How does a small protein grip a surface that is part oily and part polar? On this gammaproteobacterial cysteine methyltransferase, the site combined a helix bearing Arg9, Trp12, Gln13 and Ala16, a loop running from Leu49 to Leu55, and a nearby Arg78. A partner had to cover hydrocarbon without stranding polar groups.

The target sequence: MALSLDLKRSIWQVVASIPVGRVATYGQIASMAGQPGRARWVGRLLSELPQATTLPWHRVVNASGQITNPHALIQIQRLALEGIKVNNARLSLKQHQWQP

The starting minibinder, which docked through helices 2 and 4: MKELFRKIIKEIWDKAKNPAEAQVNFALLVDPIAGEFEKTKSKKRKKELIKQWEDLVEALEELIEKGLLKDPKTAKMMHRDAKRVLRELRENQ

Modelled complex:
């Protein structure tokens, strides 16, 4: 539906805007896309992306900085290439959260 | 398929109001190819999809080399990512 596509594009534009070396939480993305409180919905939309997407899904983490998706090892690898240190599947939001 | 990709990619960059918009619209162009690759069990179809991805990478590369995209920094980043994806597709066929 046209509404669903427009909303998806808004979410993707926020995700695409996350700078290299920074992360955003699902809730932050939802709020910035005009959908505050919709963090779980953002997570569902990200899970619909193919593994080989060119969108920087790896820069998205939960509210505690925890990496919980099924492809955590790939995500950790990509974050490490960007200089983001992940310990025990958790990173520091204080150090790495995108503050636009 | 390369000529078609070249025209579409050029239009994406021409119409983009900012780098994120180009990146999103490029992803919307290419993600269906990757999605079908992930879902199909046909070795023949996987090879066809890899060839489509190769054409896409070459089209983007030509546009960058000829200076035809107005945001070359974003285009180069997407080219690097598309080449990474191509490697991944080849490794998983």
């Amino acid at each position: 539906m046209a509404l669903s596509l427009d909303l998806k594009r808004s979410i993707w534009q926020v995700v695409a805007s996350i700078p290299v070396g920074r992360v955003a939480t699902y809730g932050q993305i939802a709020s910035m896309a005009g959908q505050p409180g919709r963090a779980r919905w953002v997570g569902r939309l990200l899970s619909e992306l193919p593994q080989a997407t060119t969108l920087p899904w790896h820069r998205v983490v939960n509210a505690s900085g925890q990496i919980t998706n099924p492809h955590a090892l790939i995500q950790i690898q990509r974050l490490a290439l960007e200089g983001i240190k992940v310990n025990n599947a958790r990173l520091s939001l204080k150090q790495h959260q995108w503050q636009p | 398929m390369k000529e078609l990709f070249r025209k579409i990619i050029k239009e994406i960059w021409d119409k983009a109001k900012n780098p994120a918009e180009a990146q999103v619209n490029f992803a919307l162009l290419v993600d269906p190819i990757a999605g079908e690759f992930e879902k199909t069990k046909s070795k023949k179809r996987k090879k066809e999809l890899i060839k489509q991805w190769e054409d896409l990478v070459e089209a983007l590369e030509e546009l960058i080399e000829k200076g035809l995209l107005k945001d070359p920094k974003t285009a180069k980043m997407m080219h690097r990512d598309a080449k990474r994806v191509l490697r991944e597709l080849r490794e998983n066929q």

Nothing was measured at the bench; every structure and outcome here came from a prediction model. Substitutions always name binder residues, and each variant was compared with the best so far, the working design.

We began with p.Asp31Ile in helix 2, where the aspartate lay against the target's Pro50 and Thr53 and hydrogen-bonded to the latter. The variant came out behind in the prediction, with no reliable docking arrangement. Isoleucine's inability to supply that bond was a likely cause.

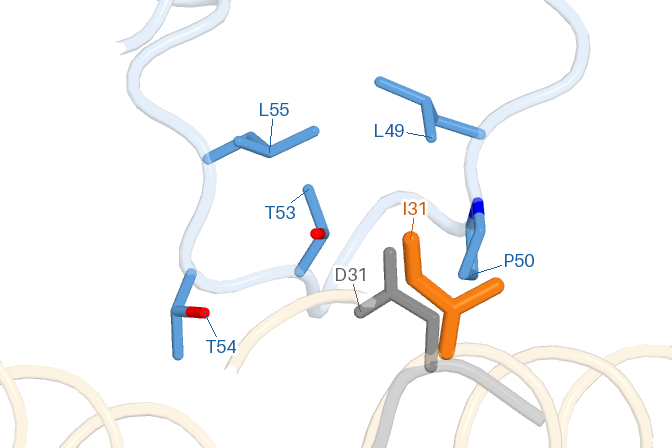
The site of p.Asp31Ile with target Pro50 and Thr53, the old side chain gray, the new orange and target residues blue. In every panel, a dashed line is a polar contact in that particular model; the text follows the consensus of the predictions, so the two can differ.

In helix 4, p.Met78Lys replaced a methionine resting on the target's Thr54. The modelled interface improved greatly, and this became the working design. Lysine hydrogen-bonded to the Thr54 backbone, while the binder's Phe26 and Asp81 gained contact with that threonine and its Ala20 with target Gln13. A polar tip probably suited this loop better than a thioether.

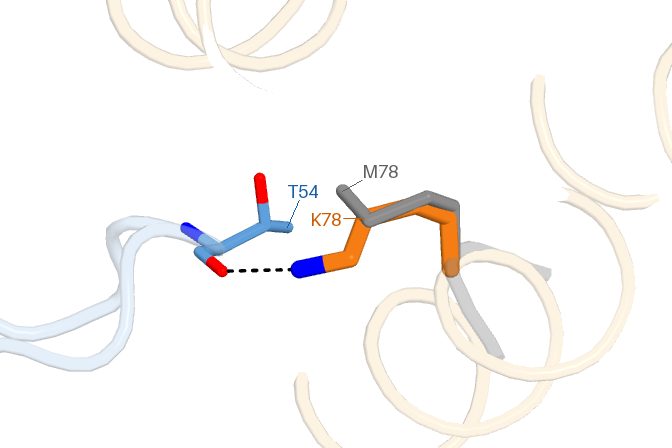
Substitution p.Met78Lys beside target Thr54.

Next, p.Ala20Asn, p.Asp81Val and p.Glu88Asn altered residues that touched target Gln13, touched Thr54 and formed a salt bridge with Arg78, respectively. The predicted effect was strongly negative. The binder had no dependable placement, and no single substitution could be blamed.

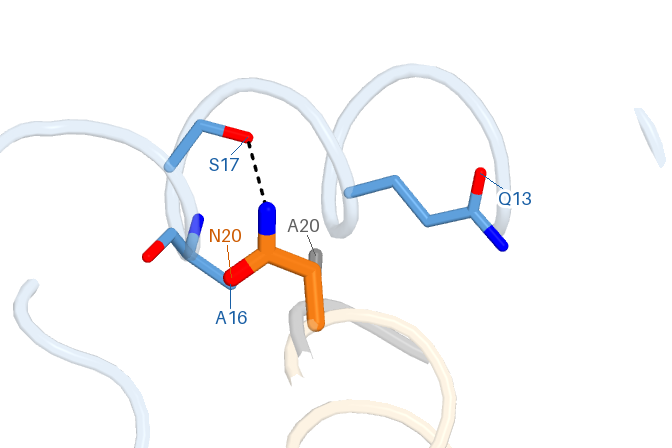
Substitution p.Ala20Asn with target Gln13, Ala16 and Ser17.

Another variant combined p.Asn25Glu, p.Ala27Lys and p.Val85Ile, at residues that hydrogen-bonded to target Arg9 and leaned on Leu55 and Ala52, respectively. It underperformed badly in silico, and its docking was uncertain. A long, charged lysine facing Leu55 was one plausible culprit.

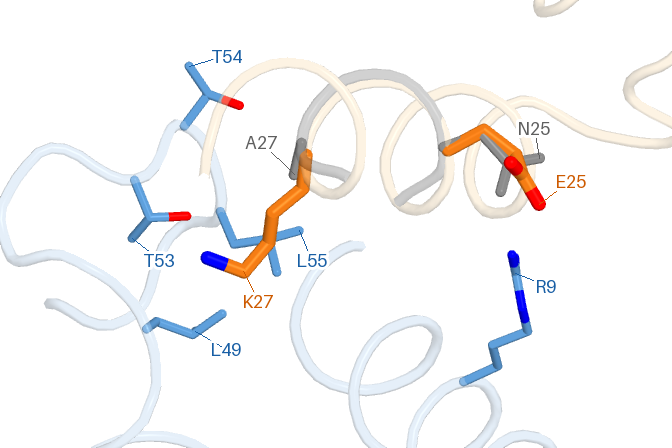
Substitutions p.Asn25Glu and p.Ala27Lys, overlaid on the earlier pose, with target Arg9 and Leu55.

Then came p.Val30Leu, p.Glu38Gln and p.Lys78Glu. The valine grazed target Thr54, the lysine bonded to its backbone, and the glutamate covered Pro50 and Gln51 while bonding to the backbone of Gln51 and Ala52. This variant was predicted to bind more weakly. The binder's Gln38 lost the Ala52 bond, its Glu78 bonded to Thr54, and its Phe26, Val85 and Glu88 lost contacts, suggesting a looser hold overall.

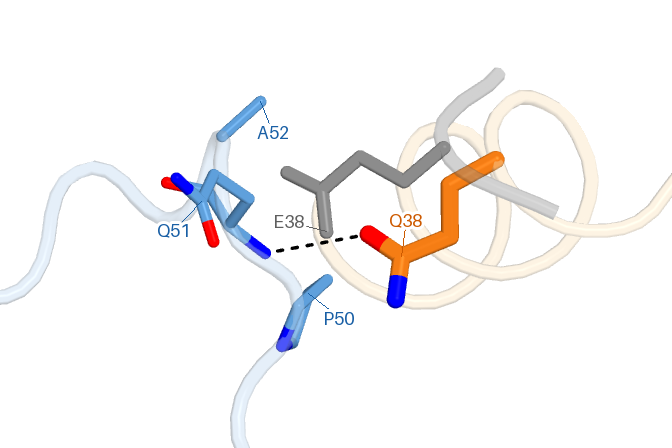
Substitution p.Glu38Gln with target Pro50, Gln51 and Ala52.

On its own, p.Glu88Gln neutralized the helix 4 residue paired with the target's Arg78. It came out ahead in the prediction and was carried forward. Glutamine hydrogen-bonded to target Gln51 instead. Exposed salt bridges often contribute little, which may explain why this one was expendable.

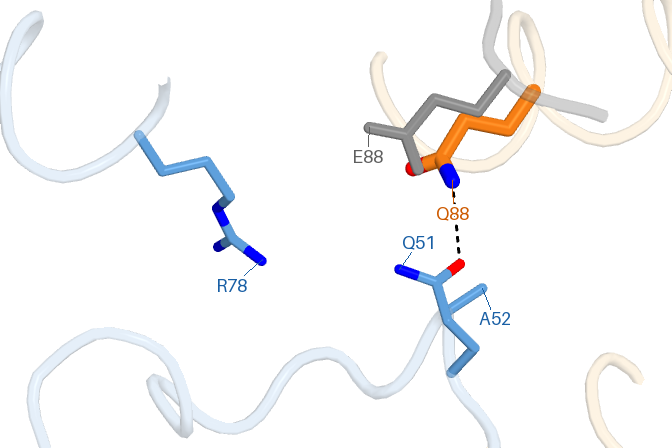
Substitution p.Glu88Gln with target Gln51, Ala52 and Arg78.

The substitutions p.Ile8Lys and p.Trp13Phe in helix 1, with p.Trp53Met in helix 3, changed residues lacking any lasting target contact. The variant outperformed the working design in silico and replaced it. The new residues also stayed clear of the target, but the binder's Val30 settled onto target Thr54 and its Arg84 bonded to the Thr53 backbone. The helices may have shifted, though the responsible substitution was unknown.

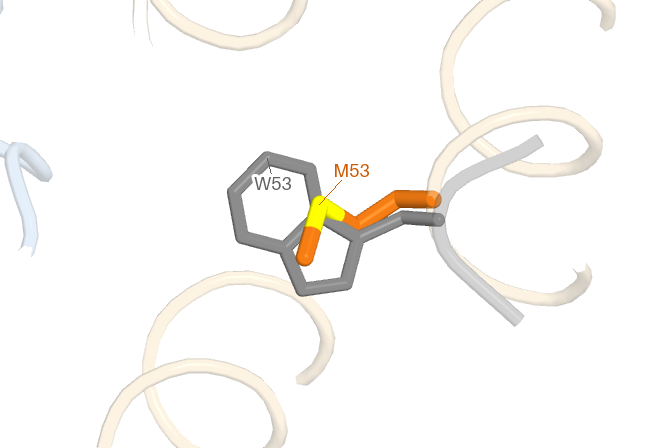
Substitution p.Trp53Met, with no target residue near enough to draw.

Back in helix 2, p.Val24Tyr enlarged a residue seated on target Trp12 and Gln13. The modelled interface deteriorated sharply. Tyrosine kept both neighbours and reached target Arg9, but the binder's Asn25 lost its bond to that arginine. The ring was probably too large for this seat.

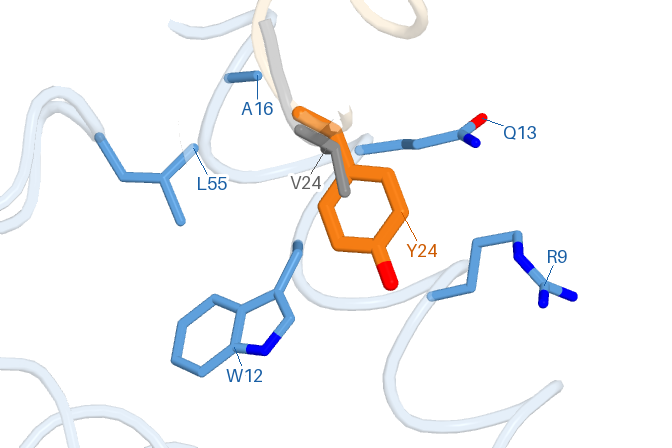
Substitution p.Val24Tyr with target Arg9, Trp12 and Gln13.

With p.Gln23Lys, p.Gly35Ser and p.Lys78Gln, the original residues touched target Ala16, brushed Pro50 and bonded to the Thr54 backbone, respectively. The prediction hardly moved, and the working design stayed. Lys23 still met Ala16, Ser35 rested on Pro50, and Gln78 only skimmed Thr54. Either lysine's backbone bond was dispensable by now, or the other changes compensated.

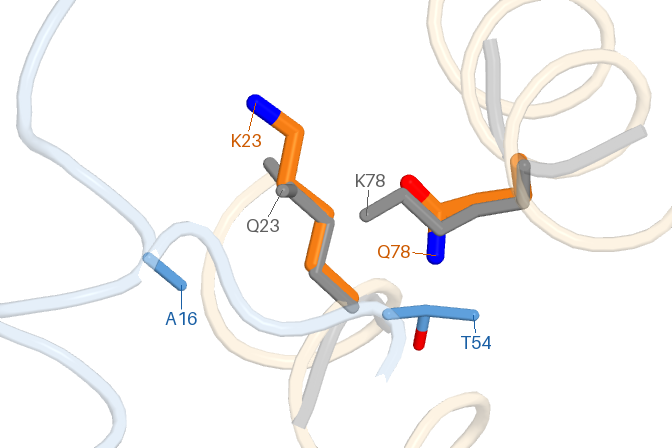
Substitutions p.Gln23Lys and p.Lys78Gln with target Ala16 and Thr54.

In p.Phe26Asn, a helix 2 ring lying against target Thr54 gave way to a small amide. The variant came out far behind in the prediction. Asparagine made no persistent contact, and the binder's Ala20 and Val30 lost theirs. The ring seemed to support the fit beyond its own position.

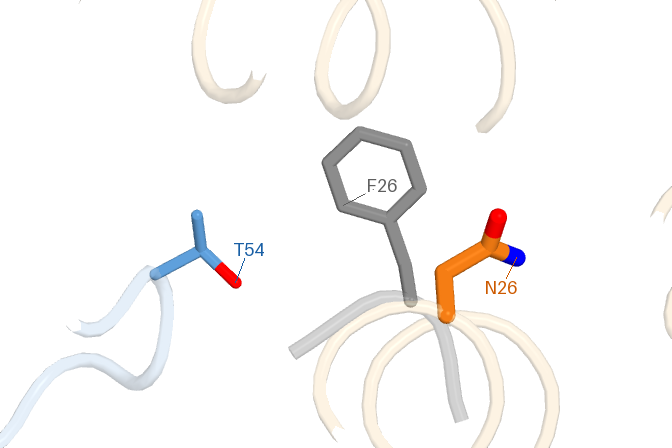
Substitution p.Phe26Asn beside target Thr54.

We then saw p.Asn18Phe, p.Ala20Glu and p.Arg84Lys together. The asparagine, in a binder loop, brushed target Gln13, the alanine sat against it, and the arginine bonded to the Thr53 backbone. Predicted binding was much weaker. Glu20 spread across target Gln13, Ala16 and Ser17, but the binder's Phe18, Lys84 and Phe26 were out of contact. The losses at the target loop may have outweighed that gain.

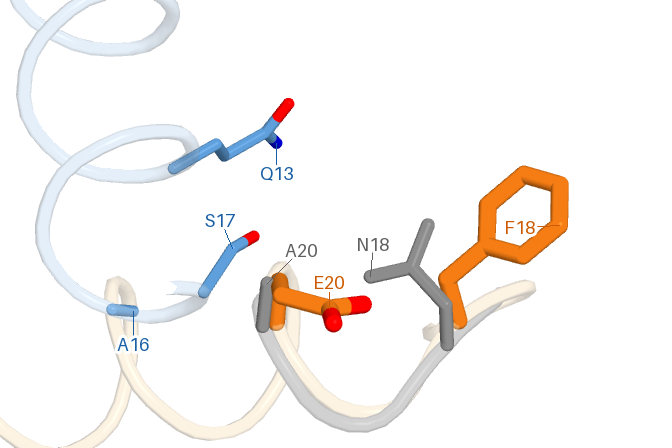
Substitutions p.Ala20Glu and p.Asn18Phe with target Gln13, Ala16 and Ser17.

The set p.Ala20Ser, p.Gln23Tyr and p.Ala27Gly changed residues touching target Gln13, Ala16 and Leu55, respectively. Its predicted effect was heavily negative. Tyr23 reached Leu55, Pro56 and the Thr54 backbone, but Ser20 and Gly27 made only glancing contacts, and the binder's Phe26 left Thr54. Tyrosine may have displaced its neighbours, or glycine loosened the helix.

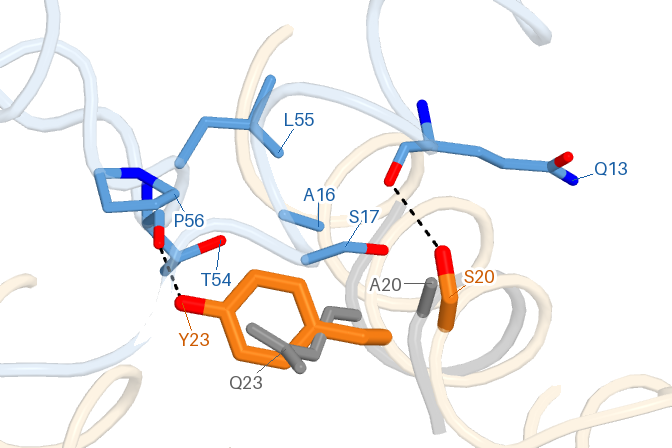
Substitutions p.Gln23Tyr and p.Ala20Ser with target Gln13, Ala16, Thr54 and Leu55.

Alone, p.Arg84Phe removed a helix 4 arginine that bonded to the target's Thr53 backbone while sitting near the like-charged Arg78. The variant underperformed in silico. Phenylalanine found no stable contact, so arginine's reach and hydrogen bonding were apparently worth the possible repulsion.

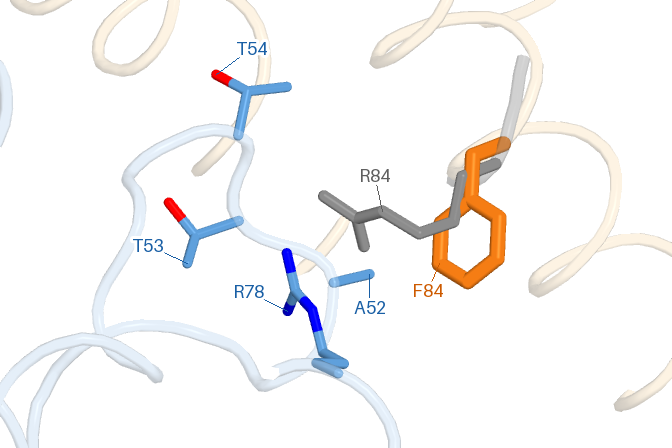
Substitution p.Arg84Phe with target Thr53 and Arg78.

In helix 2, p.Ala20Pro, p.Asn25Asp and p.Val30Ala replaced residues that touched target Gln13, bonded to Arg9 and rested on Thr54, respectively. The modelled interface rated about the same, and the variant was not adopted. Pro20 met Gln13 and Ser17, and Asp25 formed a salt bridge with Arg9, while Ala30 just grazed Thr54 and the binder's Arg84 lost its bond. Gains and losses perhaps cancelled.

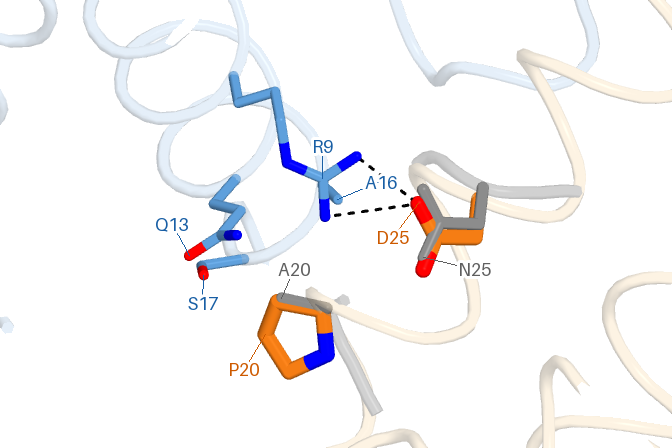
Substitutions p.Ala20Pro and p.Asn25Asp with target Arg9, Gln13 and Ser17.

With p.Phe26Met, the ring against target Thr54 became a flexible hydrophobic chain. The variant was predicted to bind far more weakly. Like asparagine, methionine failed to hold the contact, and the binder's Ala20 and Val30 again lost theirs. This suggested that the ring's shape mattered beyond its hydrophobicity.

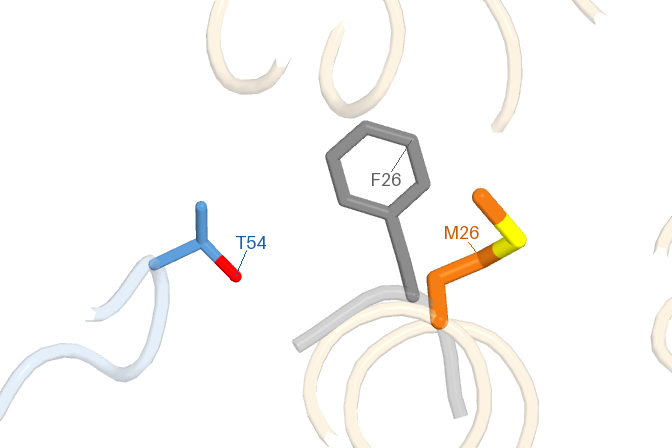
Substitution p.Phe26Met beside target Thr54.

In helix 4, p.Ala82Met lengthened a residue at the fringe of target Thr54. The predicted effect was neutral, leaving the working design unchanged. Methionine also only brushed the threonine, so the extra atoms presumably had room but little to grip.

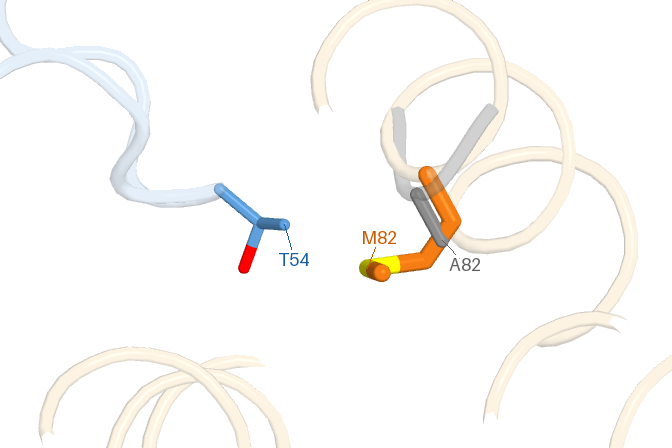
Substitution p.Ala82Met beside target Thr54.

The substitution p.Val30His put an imidazole where valine lay on target Thr54. The modelled interface deteriorated severely. Histidine kept that contact, but the binder's Ala20, Gln23 and Phe26 lost theirs, as though the larger, more polar group had tilted helix 2.

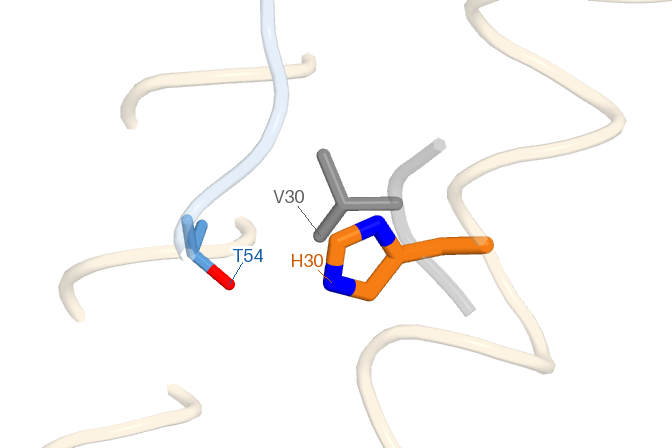
Substitution p.Val30His beside target Thr54.

One turn away, p.Ala27Leu enlarged the methyl group facing target Leu55. This variant came out a long way behind in the prediction. Leucine still touched Leu55, yet the binder's Ala20, Gln23 and Phe26 again lost their contacts. It probably acted as a wedge.

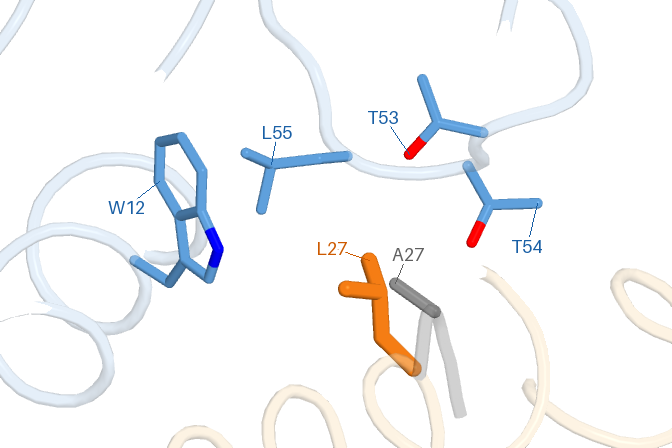
Substitution p.Ala27Leu with target Trp12, Thr54 and Leu55.

With p.Asp31His, we returned to the aspartate that touched target Pro50 and bonded to Thr53. The variant performed about equally in silico and was not retained. Histidine preserved both interactions. Set against isoleucine, this suggested that hydrogen bonding mattered here more than negative charge.

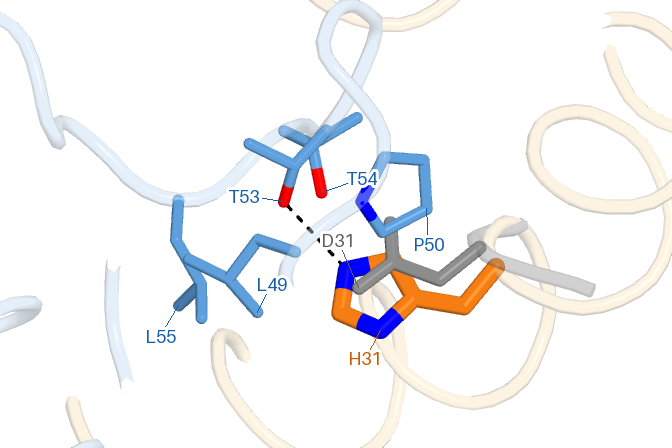
Substitution p.Asp31His with target Pro50 and Thr53.

The best design overall carried p.Ile8Lys, p.Trp13Phe, p.Trp53Met, p.Met78Lys and p.Glu88Gln. It came out far ahead of the start in the prediction, with a confidently modelled interface, although Gln88's bond to target Gln51 was no longer evident.

Its sequence: MKELFRKKIKEIFDKAKNPAEAQVNFALLVDPIAGEFEKTKSKKRKKELIKQMEDLVEALEELIEKGLLKDPKTAKMKHRDAKRVLRQLRENQ

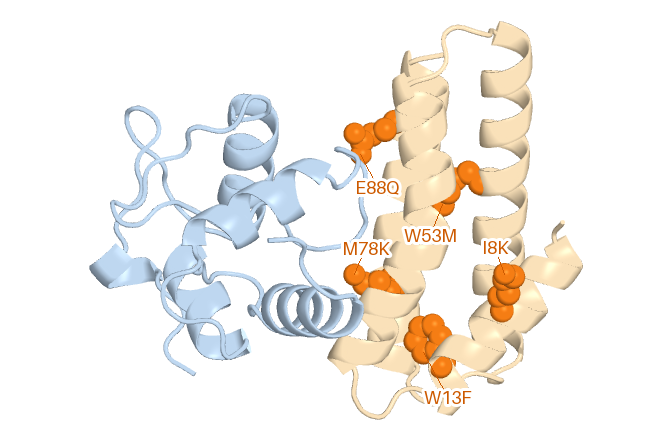
The final complex, target pale blue and binder pale orange, with side chains that differ from the start as orange spheres.

So what did this target want? The predictions favored a close-fitting helix 2, with compact Val24 on target Trp12 and Gln13, small Ala27 against Leu55, and the Phe26 ring and a modest residue 30 against Thr54. Polar groups surrounded that core: aspartate or histidine at binder position 31 for target Thr53 and, less directly tested, asparagine or aspartate at 25 for Arg9 and Glu38 for the loop backbone. On helix 4, they favored lysine over methionine at 78, arginine at 84 and glutamine over glutamate at 88. They disfavored added bulk at 24, 27 and 30, loss of the ring at 26, and purely hydrophobic replacements at 31 and 84.